# Mutating a minibinder against mouse protocadherin beta-6

The binder covered a patch of beta strands and neighbouring loops on a cadherin domain of mouse protocadherin beta-6. This surface combined hydrophobic phenylalanine, isoleucine and valine side chains with histidines, glutamines, arginines and a glutamate.

Target sequence: IRYSIPEETESGYLVAHLAKDLGFRVGELATRRARIHHRGNKELLQLDVETGNLLLKEKPDREALCGATEPCVLHFQIILENPVQFFQTELQLTDINDHSPEF

Starting 66-residue minibinder: SYEYNVELVRQQLPPDEFERFIGIIRPMIRSEAANGKSPEEMEELRLFILDGIRLFREQVAAEANQ

Co-folded model of the target and the binder:
């Protein structure tokens, strides 16, 4: 699954109903001690295991996260226990001012 | 980097547990191998895999007590 948000999105934004999208009941993430892991900036995303929602913890800095790379796609993993499972999910940061020259 | 991560798992687990765990984590390892990685990103992945191994060994120990 790949989610997408604009690069200037403010902290606190609801990125996704992650538990629903992965097919879990809302309380299941909490009982299975779900955790999120993402590369680089560990302060960017927060998984709320009680609601099953994925939240933006801070405003992303596209240049710091991706530099000149296009598209800017961040990978993160979800780990659950009982049984142990891994899921990989992606977050794309879109350019708010994507100015393709019109010539 | 796929082979490095598979060998990391092999070194940490007895053969029967390796076969179980590698079946759980292989899709993630293959997906990560398709992406370029900085040395910092490779270390983060290594630590993440080791933590997954720790959790899996706890699961196996719990199974043995049932």

At the start, binder helix 2 laid Phe21, Ile24 and Ile25 against target Phe86. From helix 3, Phe48 touched target His37, Gln77, Ile79 and Phe86, while Glu41 and Asp51 formed salt bridges with target Arg39 and Arg35, respectively.

All structures and binding effects here were computed, and none was measured in an experiment. Each candidate was compared with its parent, the best design up to that point, and all mutations were in the binder.

## Glu44 to Asp

Changing Glu44 to Asp left predicted affinity about the same. Both side chains rested against target Arg39 from helix 3, so the shorter acid apparently did the same job. The parent was kept.

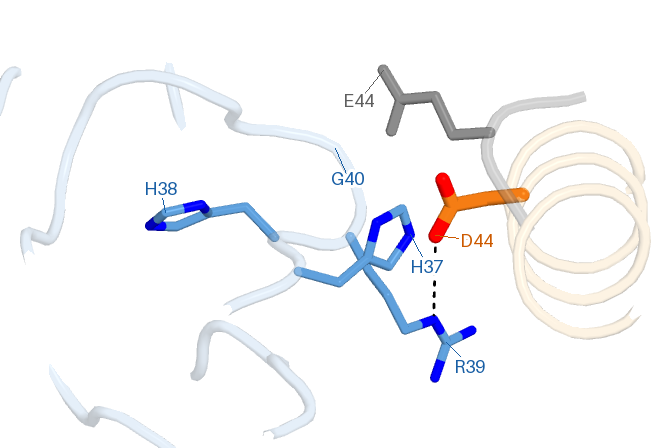
Glu44 to Asp, with the old side chain in gray, the new one in orange, and target His37, His38, Arg39 and Gly40 in blue. These views use one predicted model apiece and draw its polar contacts as dashes; the discussion ignores those that don't recur across predictions.

## Asn35 to Leu and Glu41 to Asp

The candidate combining Asn35 to Leu with Glu41 to Asp was level with the parent by the score. On helix 2, Asn35 had only grazed target His75, whereas leucine lay against target His75 and Arg39. Asp41 preserved the salt bridge to that arginine, and binder Lys37 no longer sat close to it. These changes brought no net advantage, and neither mutation was retained.

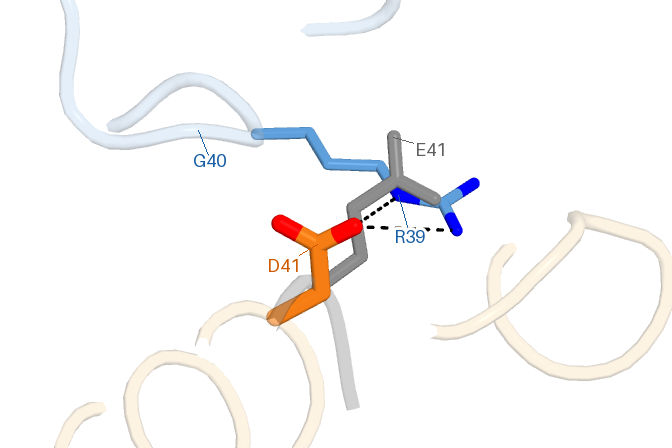
Glu41 to Asp beside target Arg39 and Gly40.

## Asn5 to Phe and Gln59 to Glu

Predicted binding hardly changed with Asn5 to Phe and Gln59 to Glu. Position 5, on helix 1, had no lasting contact with the target in either form. Glu59 kept the glutamine's contact with target Pro83 and its hydrogen bond to the Val84 backbone, adding packing against Val84 and a bond to the target's Asn82 backbone. The cost of partly burying a charge may have offset those additions, and the parent stayed.

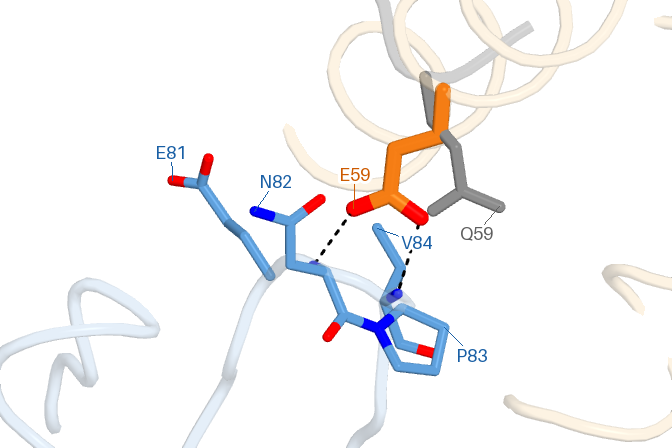
Gln59 to Glu with target Glu81, Asn82, Pro83 and Val84.

## Asn35 to Glu

Asn35 to Glu made no appreciable difference to predicted affinity. The glutamate formed a salt bridge with target Arg39, but binder Glu44 moved from that arginine to target Lys42, and binder Glu32 lost its hydrogen bond to target Gln88. Since the arginine already had acidic partners, another may simply have redistributed the contacts. The mutation was dropped.

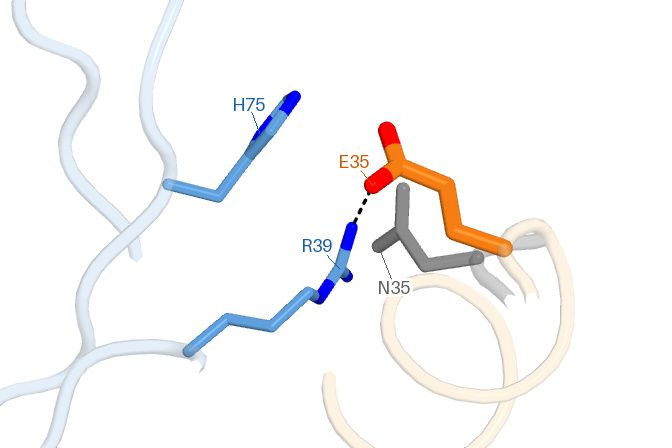
Asn35 to Glu near target Arg39 and His75, with the old binder superimposed on the new pose.

## Ile24 to Val and Leu55 to Asn

Predicted affinity fell steeply when Ile24 became Val and Leu55 became Asn. In the parent, Ile24 covered target Val84 and Phe86, and Leu55 on helix 3 leaned on target Glu81. The candidate could not be placed reliably on the target, so its contacts were unknown. Both mutations removed hydrophobic surface, a plausible cause, though their effects could not be separated. Both were discarded.

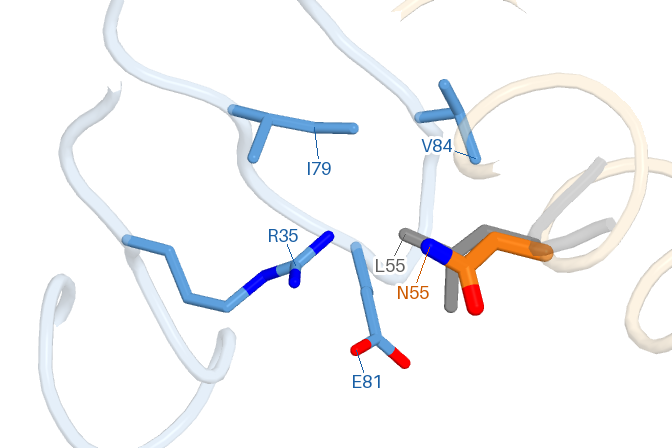
Leu55 to Asn, with the candidate overlaid on the parent's pose beside target Arg35, Ile79, Glu81 and Val84.

## Gly36 to Ala and Glu58 to Arg

Together, Gly36 to Ala and Glu58 to Arg were predicted to improve binding. Glu58 had held a negative charge near target Glu81, and arginine removed that pairing without making a stable contact of its own in this model. Position 36, in the loop between helices 2 and 3, had no persistent target contact before or after. Relief of repulsion was a reasonable explanation, although alanine might also have stiffened the loop. This candidate became the parent.

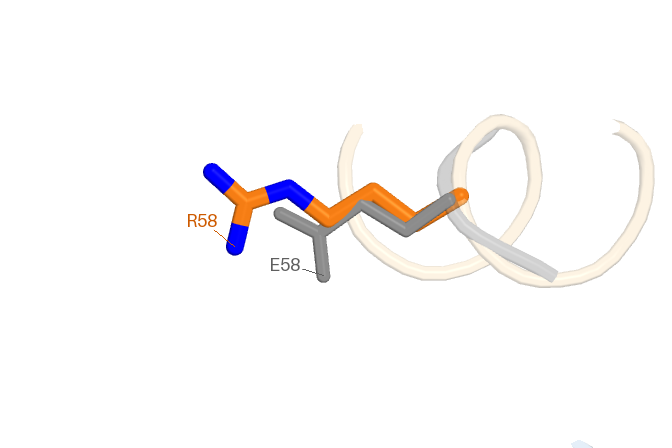
Glu58 to Arg, with no target residue near enough to be drawn.

## Lys37 to Asp and Leu55 to Gln

Lys37 to Asp with Leu55 to Gln was inferior by the score. Binder Lys37, in the loop, had lain against the similarly charged target Arg39, so an acid there might have looked attractive. However, no dependable binding arrangement emerged. Replacing the leucine beside target Glu81 with a polar residue was again a suspect, but the aspartate could have contributed. The parent was unchanged.

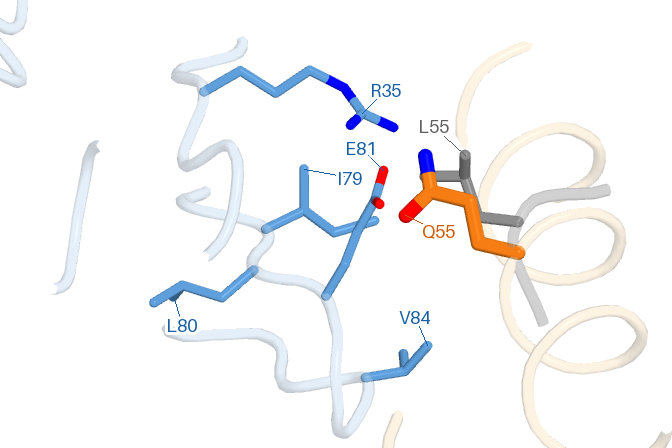
Leu55 to Gln among target Arg35, Ile79, Glu81 and Val84.

## Asn35 to Leu and Lys37 to Thr

With Asn35 to Leu and Lys37 to Thr, predicted affinity rose. Leucine turned a glancing contact with target His75 into proper packing, while threonine removed the positive charge beside target Arg39 and made no regular contact itself. Binder Ile24 also settled against target Val84.

Either mutation could have helped. Leu35 had earlier given no gain alongside Asp41, even with Lys37 away from the arginine, so the surrounding sequence probably mattered. Both mutations were carried forward.

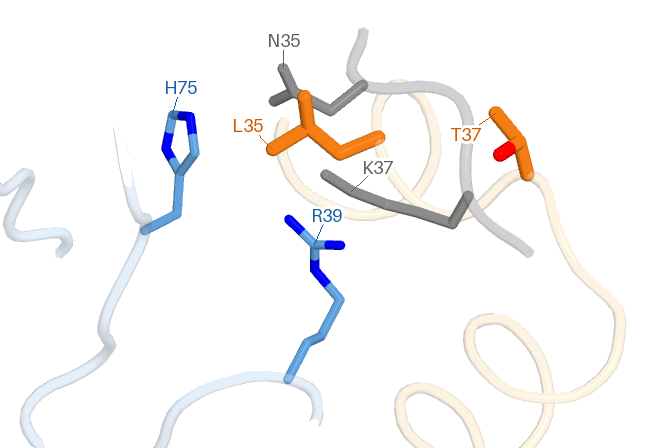
Asn35 to Leu and Lys37 to Thr with target Arg39 and His75.

## Glu44 to Tyr and Leu55 to Ser

The pairing of Glu44 to Tyr and Leu55 to Ser was predicted to impair binding severely. Glu44 had touched target Arg39 and hydrogen-bonded to the backbone of target Gly40, while Leu55 had rested on target Glu81. The new complex was too uncertain to interpret. Tyrosine may have fitted poorly, but this was also another loss involving a polar residue at position 55. Neither mutation was kept.

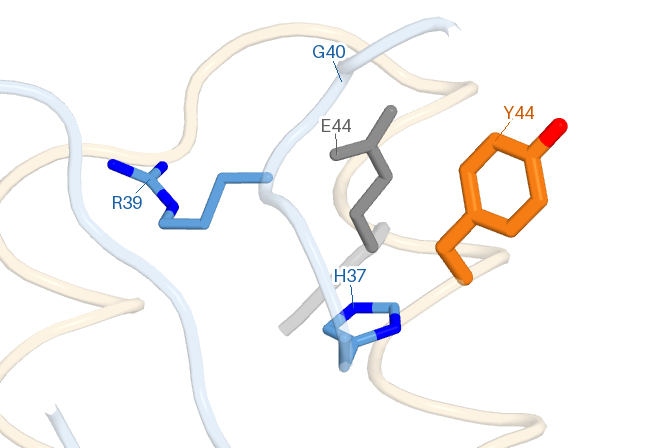
Glu44 to Tyr near target His37, Arg39 and Gly40.

## Phe48 to Trp

Enlarging Phe48 to Trp lowered predicted affinity. Tryptophan still reached target His37, Ile79 and Phe86, but exchanged the contact with target Gln77 for one with Arg35. Elsewhere, binder Met28, Glu41 and Leu55 gained contacts with target Phe86, Arg39 and Ile79, respectively. The loss despite these additions suggested that the smaller ring matched this part of the sheet better, and Phe48 remained.

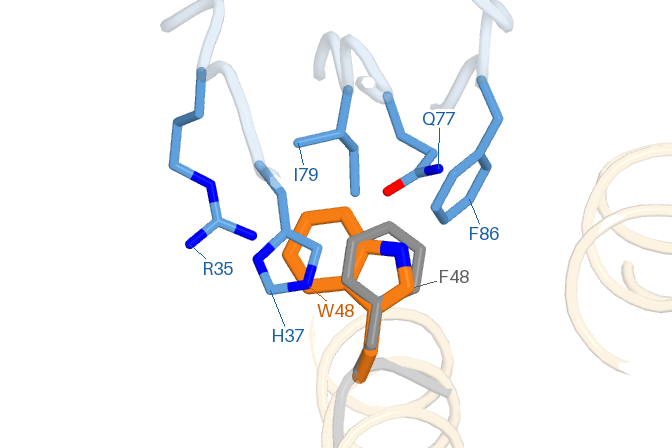
Phe48 to Trp against target Arg35, His37, Gln77, Ile79 and Phe86.

## Ile25 to Ala

Trimming Ile25 to Ala gave a candidate that was superior by the score. Alanine still touched target Phe86, and binder Arg54 no longer lay near the like charge of target Arg35. Binder Met28, Glu41 and Leu55 gained the same contacts as in the Trp48 candidate, so those alone could not explain the result. The smaller side chain may have let helix 2 sit more comfortably over the target's aromatic ring. Ala25 joined the parent.

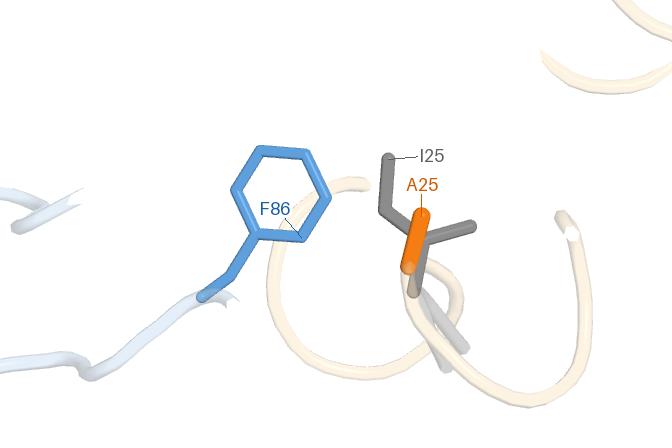
Ile25 to Ala beside target Phe86.

## Ala36 to Phe and Leu55 to Phe

After Ala36 to Phe and Leu55 to Phe, predicted affinity fell sharply. Phe36 pressed against target Arg39, which alanine had only brushed, and binder Glu41 lost its packing there. Phe55 retained the leucine's contacts with target Ile79 and Glu81 and also reached target Arg35. Either ring might have crowded an arginine that served as a salt-bridge partner. The candidate was set aside.

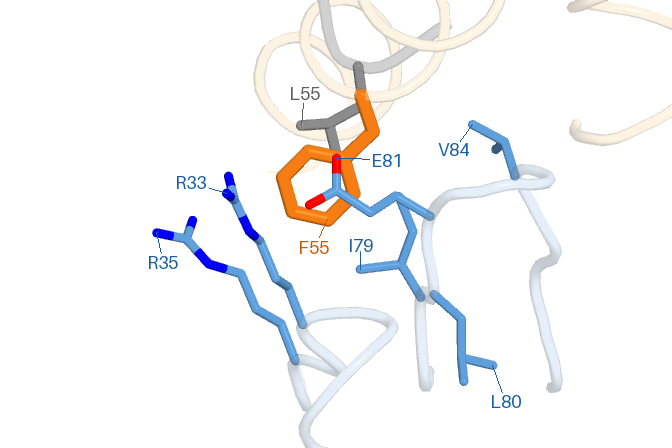
Leu55 to Phe with target Arg33, Arg35, Ile79, Glu81 and Val84.

## Asp51 to Tyr and Leu55 to Val

Asp51 to Tyr plus Leu55 to Val roughly tied with the parent by the score. Tyrosine replaced the salt bridge to target Arg35 with a hydrogen bond and lay against both that residue and target Ile79. Val55 touched target Glu81 and Val84 but no longer Ile79, and binder Phe56 also met target Val84. New hydrophobic packing may have compensated for the lost charge pair. The parent kept Asp51 and Leu55.

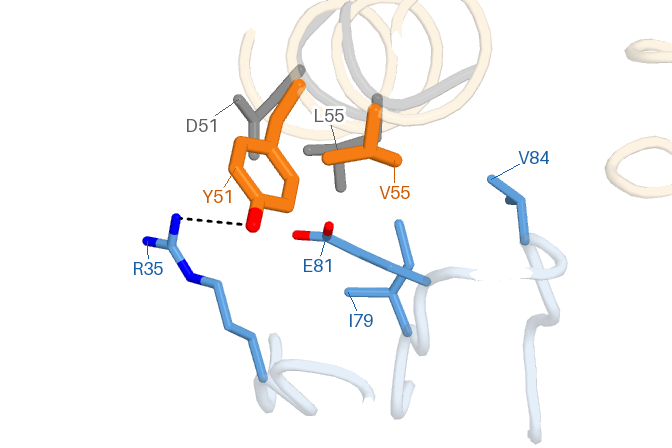
Leu55 to Val and Asp51 to Tyr beside target Arg35, Ile79, Glu81 and Val84.

## Ser31 to Arg and Asp51 to Glu

Mutating Ser31 to Arg and Asp51 to Glu was predicted to impair binding. On helix 2, arginine gave up the serine's hydrogen bond to target Gln88, lying against it instead while forming a hydrogen bond to target His75 and a salt bridge to target Glu90. Glu51 stayed paired with target Arg35 and added a hydrogen bond to target His37, while binder Met28 lost contact with target Gln77. The contacts did not readily explain the decline, though immobilizing longer side chains may have carried a cost. Neither mutation went forward.

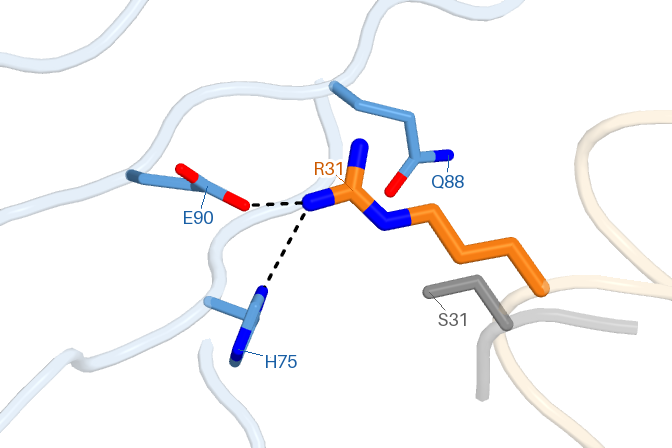
Ser31 to Arg with target His75, Gln88 and Glu90.

## Glu44 to Gln and Arg58 to Met

Glu44 to Gln and Arg58 to Met left predicted binding essentially unchanged. Glutamine preserved the hydrogen bond to the backbone of target Gly40. In this parent, Arg58 formed a salt bridge with target Glu81 but also approached target Arg33, and methionine gave up both the attraction and the repulsion. This fitted the idea that losing the acid at position 58 mattered more than gaining a base. The parent was retained.

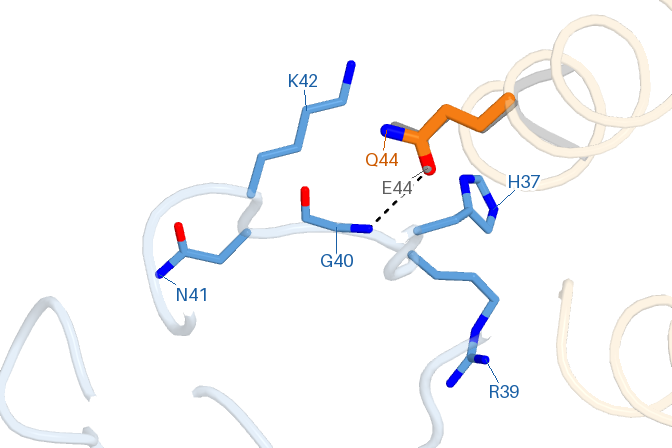
Glu44 to Gln near target His37, Arg39, Gly40, Asn41 and Lys42.

## Glu44 to Asp in the updated parent

Glu44 to Asp, tested in this newer background, was again neutral by the score. Aspartate hydrogen-bonded to target His37 in place of the Gly40 backbone, apparently an even exchange, and Glu44 stayed.

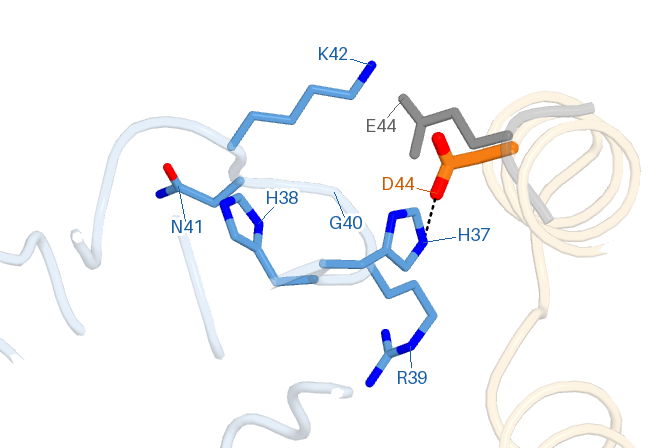
Glu44 to Asp beside target residues His37 through Lys42.

## The best design and what the target favored

The best design overall was the Ile25 to Ala candidate, which also carried Asn35 to Leu, Gly36 to Ala, Lys37 to Thr and Glu58 to Arg. Its predicted affinity was far higher than that of the start, and its interface was modelled with confidence.

Final sequence: SYEYNVELVRQQLPPDEFERFIGIARPMIRSEAALATSPEEMEELRLFILDGIRLFRRQVAAEANQ

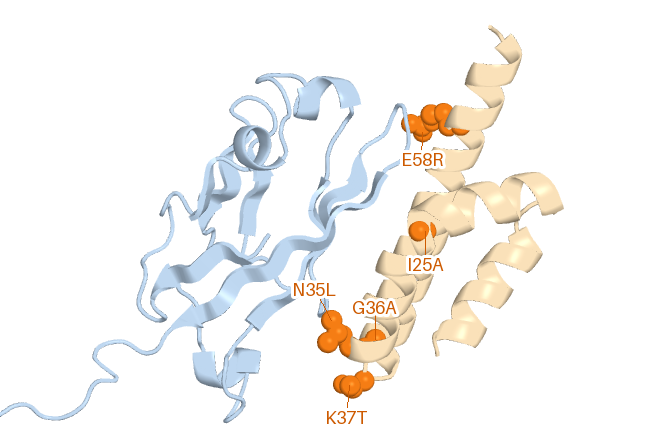
The whole final complex, with the target in pale blue, the binder in pale orange and the side chains that differ from the start as orange spheres.

The predictions favored hydrophobic coverage of target Ile79, Val84 and Phe86 without excess bulk. Binder Phe21, Ile24, Ala25, Met28, Phe48 and Leu55 supplied it, with alanine preferred to isoleucine at 25 and phenylalanine to tryptophan at 48. Position 55 appeared to need a moderate aliphatic side chain. Valine was tolerated, whereas every candidate with a polar or aromatic residue there lost ground, although each also carried another mutation.

Around that core, the favored binder paired Glu41 with target Arg39 and Asp51 with target Arg35, and placed Leu35 against target His75. Its Ser31, Glu32 and Gln59 hydrogen-bonded to target Gln88, Gln77 and the Val84 backbone, respectively, while position 44 accepted glutamate, aspartate or glutamine. The paired mutations suggested avoiding a positive charge at binder position 37, beside target Arg39, and a negative one at 58, beside target Glu81. Larger side chains that simply reached more of the target gave no dependable gain in predicted binding.